# Minibinder variants against a Fodinibius core-binding domain

A helical phenylalanine, ringed by nonpolar side chains from the starting minibinder, is the most distinctive residue of this site on the core-binding (CB) domain-containing protein from Fodinibius. None of these binders has been made or assayed, so every structure and binding outcome is a prediction.

Target: MAQSPLLSKMRTEIRRQQYSYFTERAYIKWVVQFVKYHNMQHPSELDEEDVLRFLIYLEENKEYSLPIQKQALCALLFLYDRILNKPLKTLSRPQVFES

Starting binder: MNLKNLTKEQFEEMVREYSKVRAMQLGKPDEELGRKMFSAAKNFDDIDDLEDYLSKELGASEEDIEIFILVAAEKYNEFFKKQ

The phenylalanine is target F22, surrounded by binder L3, I47, L50, F68, I69, A72 and A73. Nearby, target R25 forms salt bridges with binder D48 and E51, while binder helix 1 reaches target E63, Y64 and S65. Each trial changes the running best, initially the starting binder.

## 1. I69→T and K81→R

The interaction between the target and the I69→T, K81→R variant is predicted to benefit. In helix 4, the smaller threonine keeps target F22 but releases R25 and A26. In the terminal loop, arginine replaces a lysine with no stable contact and hydrogen-bonds to target Y19 and the Q17 backbone. Binder V21 and M24 also gain target P67, while L70 leaves target A26 and W30. Neither change can be credited alone, and both carry forward.

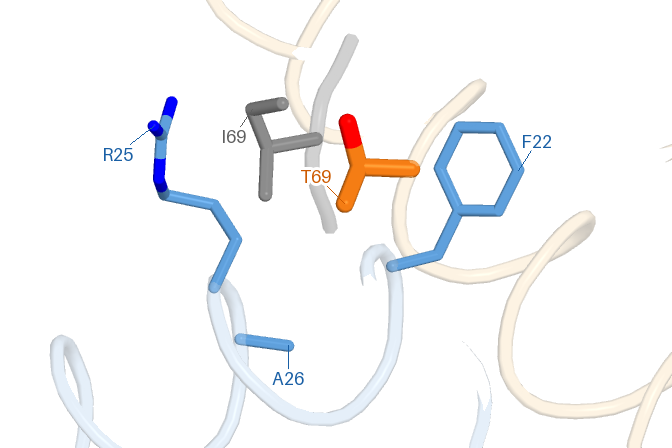
I69→T beside target F22, R25 and A26, with the old side chain gray, the new one orange and target residues blue. Here and below, any dashes link polar atoms that lie close in one sampled model; some don't hold up in repeat predictions, and the text doesn't count them.

## 2. L70→N

For the binder carrying L70→N, predicted association is strongly disfavored relative to the running best. The helix 4 leucine rests against target I68 and Q71, whereas asparagine has only a backbone hydrogen bond to Q71. Helix 1 also loses contact with target P67 and I68. A polar amide probably covers this largely nonpolar patch poorly.

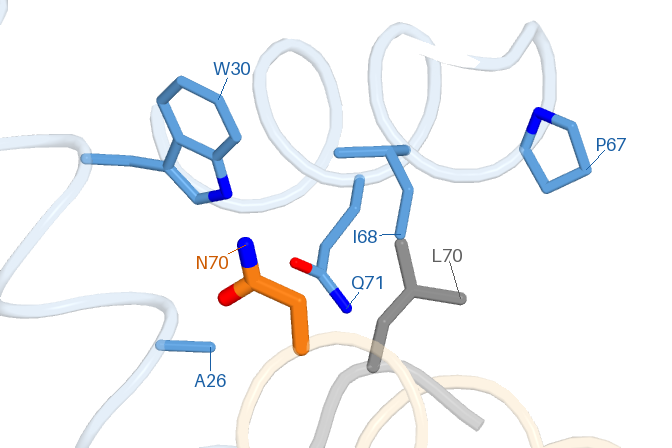
L70→N with target A26, W30, P67, I68 and Q71.

## 3. E66→M

The E66→M variant is predicted to engage the target more strongly than the running best. This helix 4 position trades a salt bridge with target K29 for contact with target Y64 and I68. Burying nonpolar surface under a flexible methionine is plausibly worth more than the ion pair, which competes with water. The change carries forward.

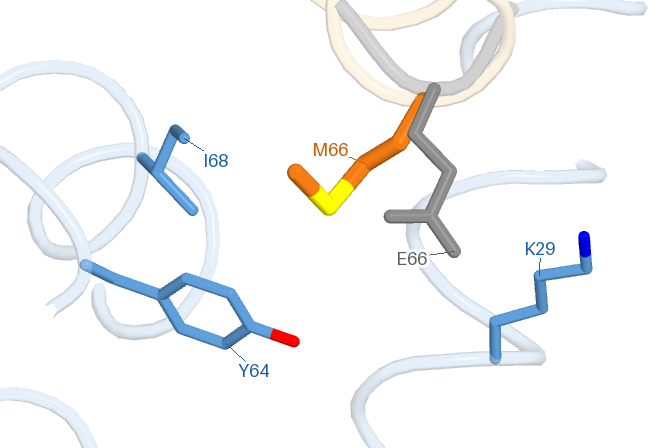
E66→M with target K29, Y64 and I68.

## 4. M66→D and R81→K

With M66→D and R81→K, the binder is expected to bind less strongly. Aspartate restores the salt bridge to target K29 and abandons Y64 and I68. Lysine keeps the arginine's contacts with target Y19 and the Q17 backbone. Position 66 is therefore the likelier cause, consistent with trial 3, although the changes are not separated.

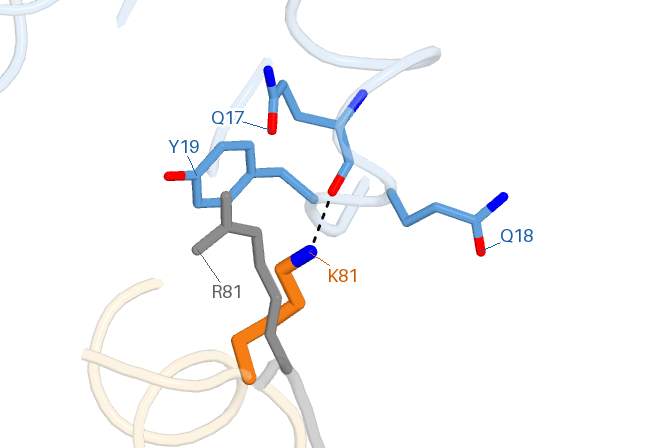
R81→K with target Q17, Q18 and Y19.

## 5. V21→R and R81→M

The modelled interaction suffers with V21→R and R81→M. Arginine in helix 1 still touches target P67, but brings a charge to a nonpolar contact. Methionine lies against target Q18 and Y19, yet its side chain cannot donate a hydrogen bond to the Q17 backbone. Either could explain the decline.

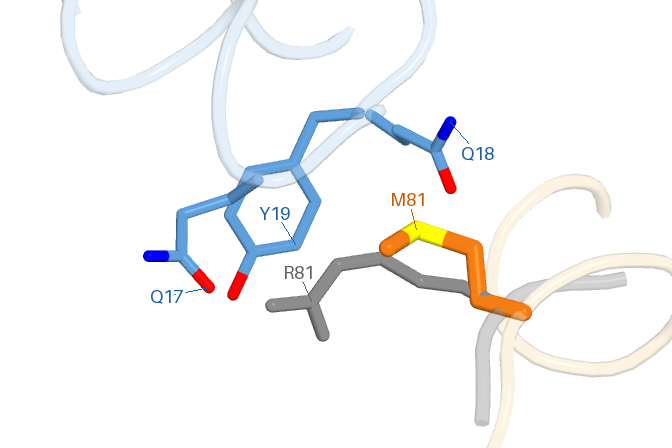
R81→M with target Q17, Q18 and Y19.

## 6. F44→L and A72→W

With F44→L and A72→W, computed association is heavily disfavored. Tryptophan still meets target F22 from helix 4, but the binder shifts. Loop position 44 loses its backbone hydrogen bond to target Y21, binder L3 leaves F22, and binder Q25 loses the target E63 backbone. The bulky indole may force this movement, though the leucine could contribute.

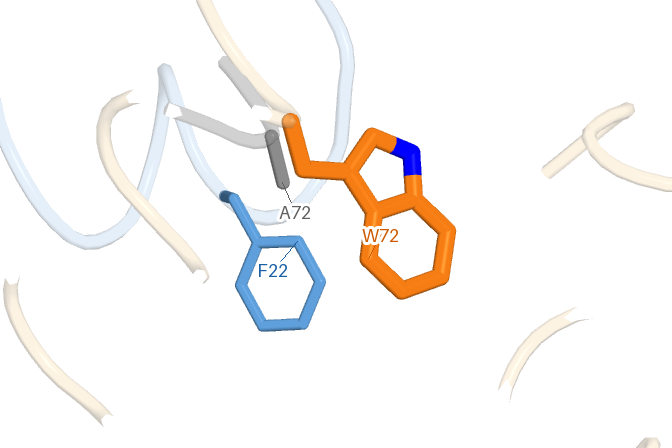
A72→W beside target F22.

## 7. A73→R

The A73→R variant engages the target far less strongly in the prediction. The helix 4 alanine sits against target F22 and T23. Arginine hydrogen-bonds to target T23 and Y27 but loses F22. The new bonds apparently cannot compensate for placing a long, charged side chain where a methyl group fits closely.

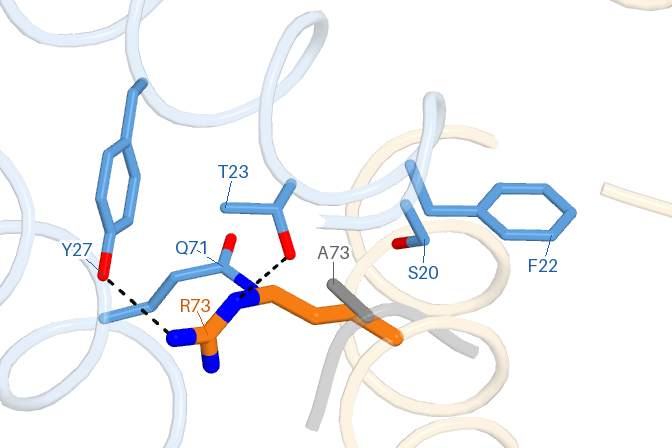
A73→R with target S20, F22, T23, Y27 and Q71.

## 8. I47→D and R81→K

Given I47→D and R81→K, the binder is expected to bind much less strongly. In helix 3, aspartate gains a salt bridge with target R25 but gives up the isoleucine's contact with F22. Binder L50 also leaves F22, and binder F44 loses its bond to target Y21. Lysine retains target Q17 and Y19, so disruption of the nonpolar cluster is the more probable cause.

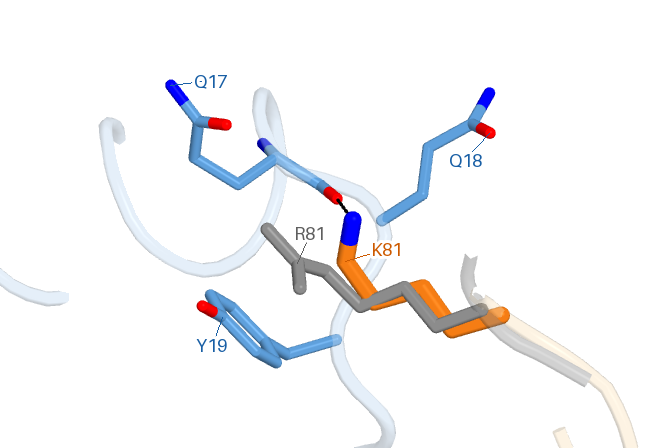
R81→K with target Q17, Q18 and Y19.

## 9. L3→F and M66→V

The predicted interaction suffers greatly with L3→F and M66→V. Phenylalanine in the N-terminal loop keeps contact with target F22, while the shorter valine keeps target I68 but no longer reaches Y64. Lost coverage of Y64 or crowding near F22 may be responsible, but these modest differences do not clearly explain so large a drop.

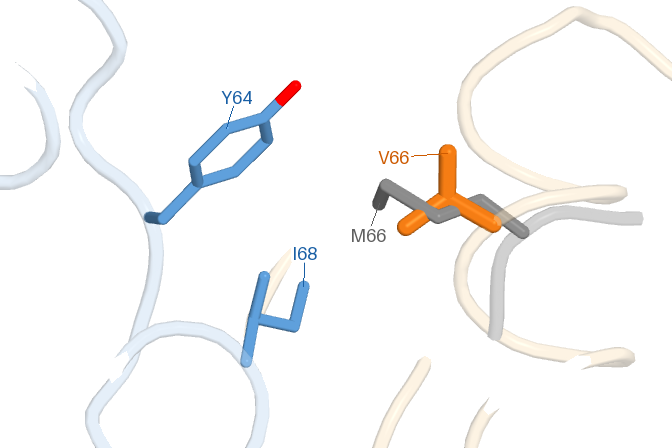
M66→V with target Y64 and I68.

## 10. N2→E and E51→D

For the binder carrying N2→E and E51→D, modelled association falls far below the running best. Loop residue 2, already touching target Y21, adds contact with S20 and a hydrogen bond to the Y21 backbone. Aspartate in helix 3 preserves the salt bridge to target R25. Binder F44, however, loses its backbone bond to Y21, which may matter more than these gains.

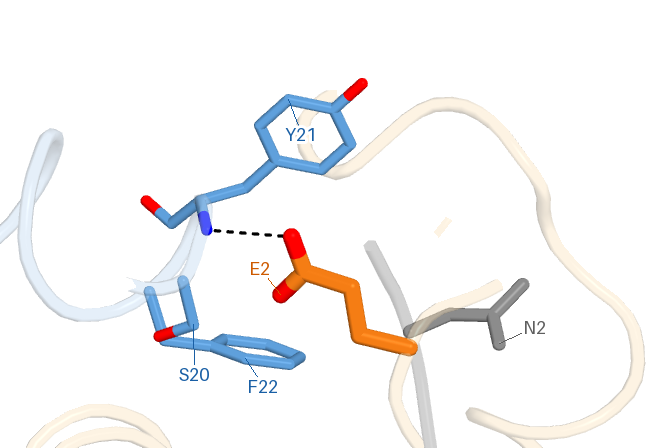
N2→E with target S20, Y21 and F22.

## 11. A72→I

The A72→I variant is predicted to engage the target far more weakly. Isoleucine touches target F22 as alanine does, but binder F68 loses F22 and binder F44 loses its bond to target Y21. Together with trial 6, this suggests that extra bulk at position 72 displaces neighboring contacts, even when it is nonpolar.

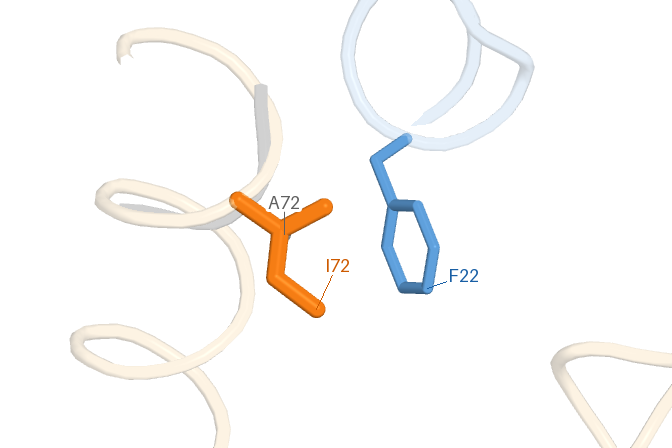
A72→I beside target F22.

## 12. A73→L and R81→Y

With A73→L and R81→Y, the binder is expected to bind far less strongly. No reliable arrangement of the complex emerges, so the new contacts are unknown. Leucine may crowd target F22 and T23, where alanine fits, and tyrosine may not reproduce the arginine's bond to the target Q17 backbone.

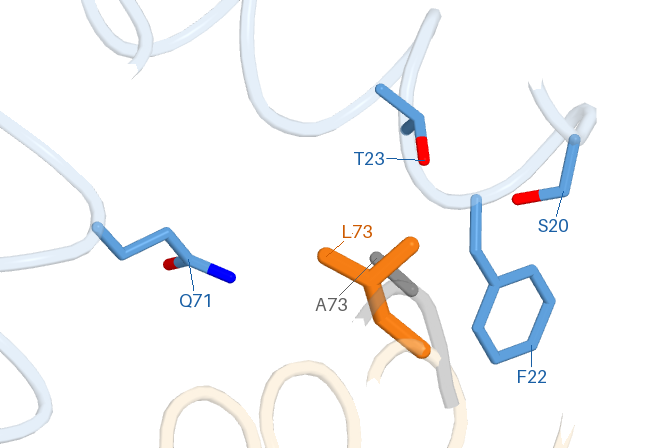
A73→L with target S20, F22, T23 and Q71.

## 13. M66→F and A73→F

The computed interaction suffers severely with M66→F and A73→F. Residue 66 moves from target Y64 and I68 to K29, W30 and Q33, while residue 73 extends its contacts to target A26, Y27 and Q71. The binder shifts, and helix 1 loses target P67 and the E63 backbone. The rings seem to find new partners at the expense of the overall fit.

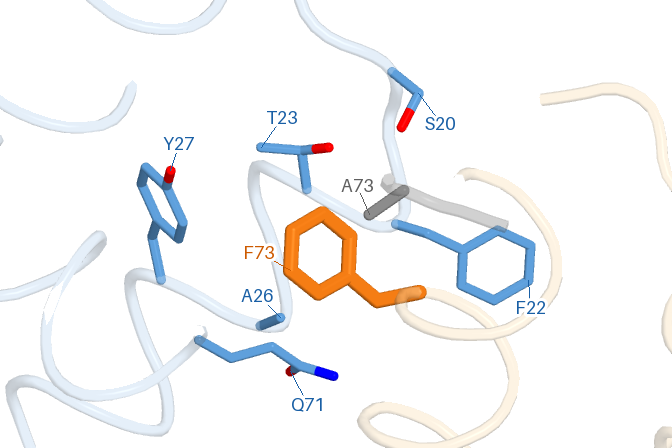
A73→F with target S20, F22, T23, A26, Y27 and Q71.

## 14. Y76→K

For the binder carrying Y76→K, predicted association is strongly disfavored. The helix 4 tyrosine lies against target S20. With lysine, the binder docks differently, and residue 76 hydrogen-bonds to the backbone of target N39 and M40. These bonds belong to another binding mode and do not reveal why the original is lost.

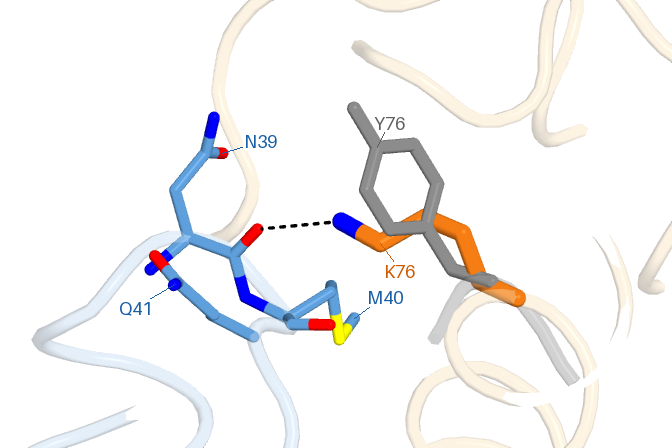
Y76→K with target N39, M40 and Q41, the old binder superimposed on the new pose.

## 15. Q25→L and F68→L

The Q25→L, F68→L variant engages the target far less strongly in the model, and its placement is uncertain. In helix 1, Q25 hydrogen-bonds to target S65 and the E63 and S65 backbone, which a leucine side chain cannot do. In helix 4, the other leucine replaces an aromatic neighbor of target F22. Either loss could destabilize the interface.

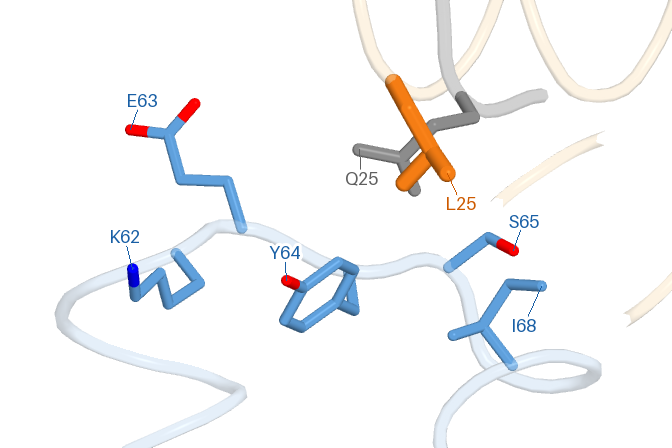
Q25→L with target K62, E63, Y64, S65 and I68.

## 16. M1→V and Y76→T

With M1→V and Y76→T, the binder is expected to bind about as strongly. Residue 1 only grazes the target near Y21 in either form. Threonine replaces the tyrosine's contact with target S20 by a hydrogen bond, and binder N77 gains one to target T23. An aromatic ring thus appears dispensable at position 76, despite the lysine result. Neither change is retained.

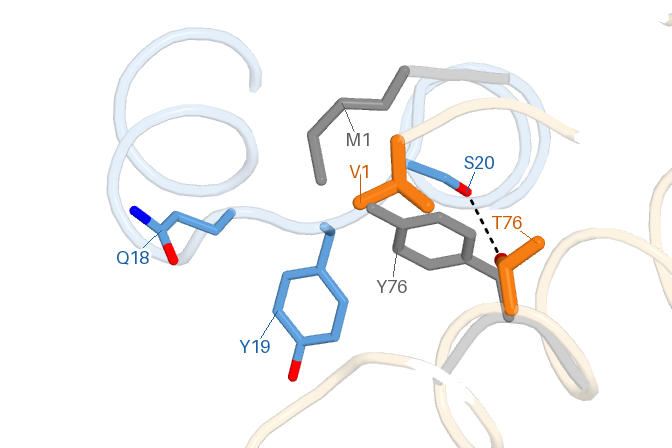
Y76→T and M1→V with target Q18, Y19 and S20.

## 17. L50→A

The predicted interaction suffers greatly with L50→A, and the binder has no dependable position on the target. The helix 3 leucine forms part of the wall around target F22. Shortening it probably leaves a gap there and may also loosen the binder's own core.

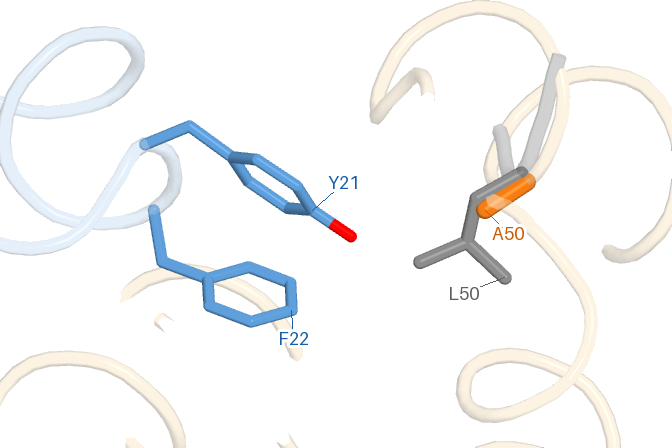
L50→A with target Y21 and F22, the variant superimposed on the earlier design's pose.

## 18. Q83→H

For the binder carrying Q83→H, computed association is about on par with the running best. Neither side chain makes a lasting target contact from the C-terminus, which probably explains the indifference. The change is not retained.

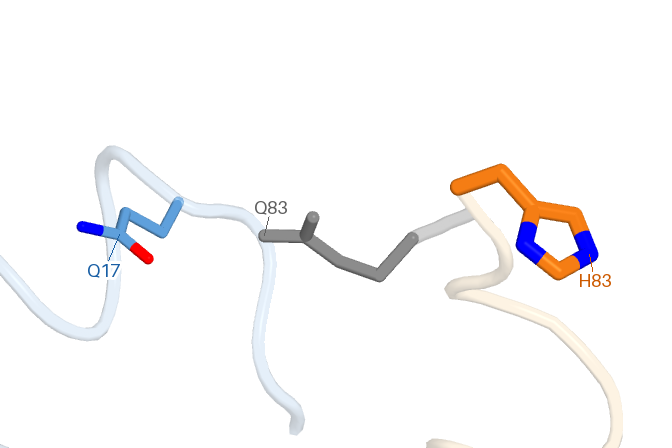
Q83→H with target Q17.

## What the predictions favor

The best design comes from trial 3 and carries E66→M, I69→T and K81→R. Its interface is modelled with confidence, and its predicted binding is far better than that of the starting binder.

Final binder: MNLKNLTKEQFEEMVREYSKVRAMQLGKPDEELGRKMFSAAKNFDDIDDLEDYLSKELGASEEDIMIFTLVAAEKYNEFFRKQ

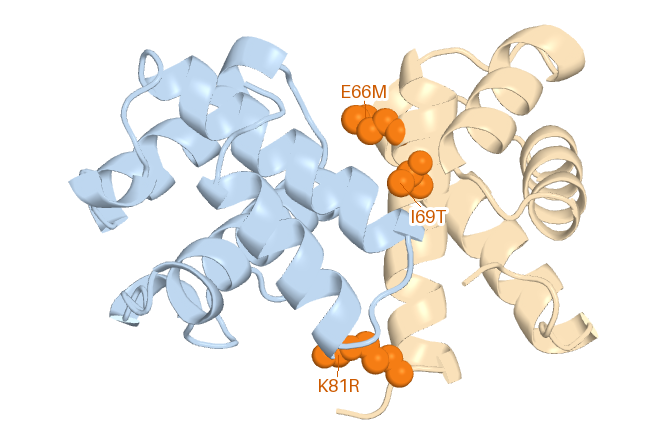
The final complex, with the target pale blue, the binder pale orange and side chains that differ from the start as orange spheres.

The predictions favor a close-fitting, mostly nonpolar pocket for target F22. Binder L3, I47, L50 and F68 supply its larger side chains, T69 is accommodated, and positions 72 and 73 do best as alanine. At the rim, the best design keeps acidic D48 and E51 against target R25, and the F44 backbone bonded to target Y21.

On the target's Y64, P67 and I68 patch, the predictions favor nonpolar cover from binder V21, M24, M66 and L70, with methionine preferred at 66 over a salt bridge to target K29. Binder Q25 and R81 provide hydrogen bonds to the target backbone, though neither is tested alone. Binder positions 1 and 83 look permissive, and 76 accepts tyrosine or threonine but is strongly disfavored as lysine.

The changes to avoid are added bulk at 72 or 73, truncation at 50, and polar replacements at 70 or, probably, 47. New hydrogen bonds and salt bridges are not predicted to pay when they cost the fit around target F22.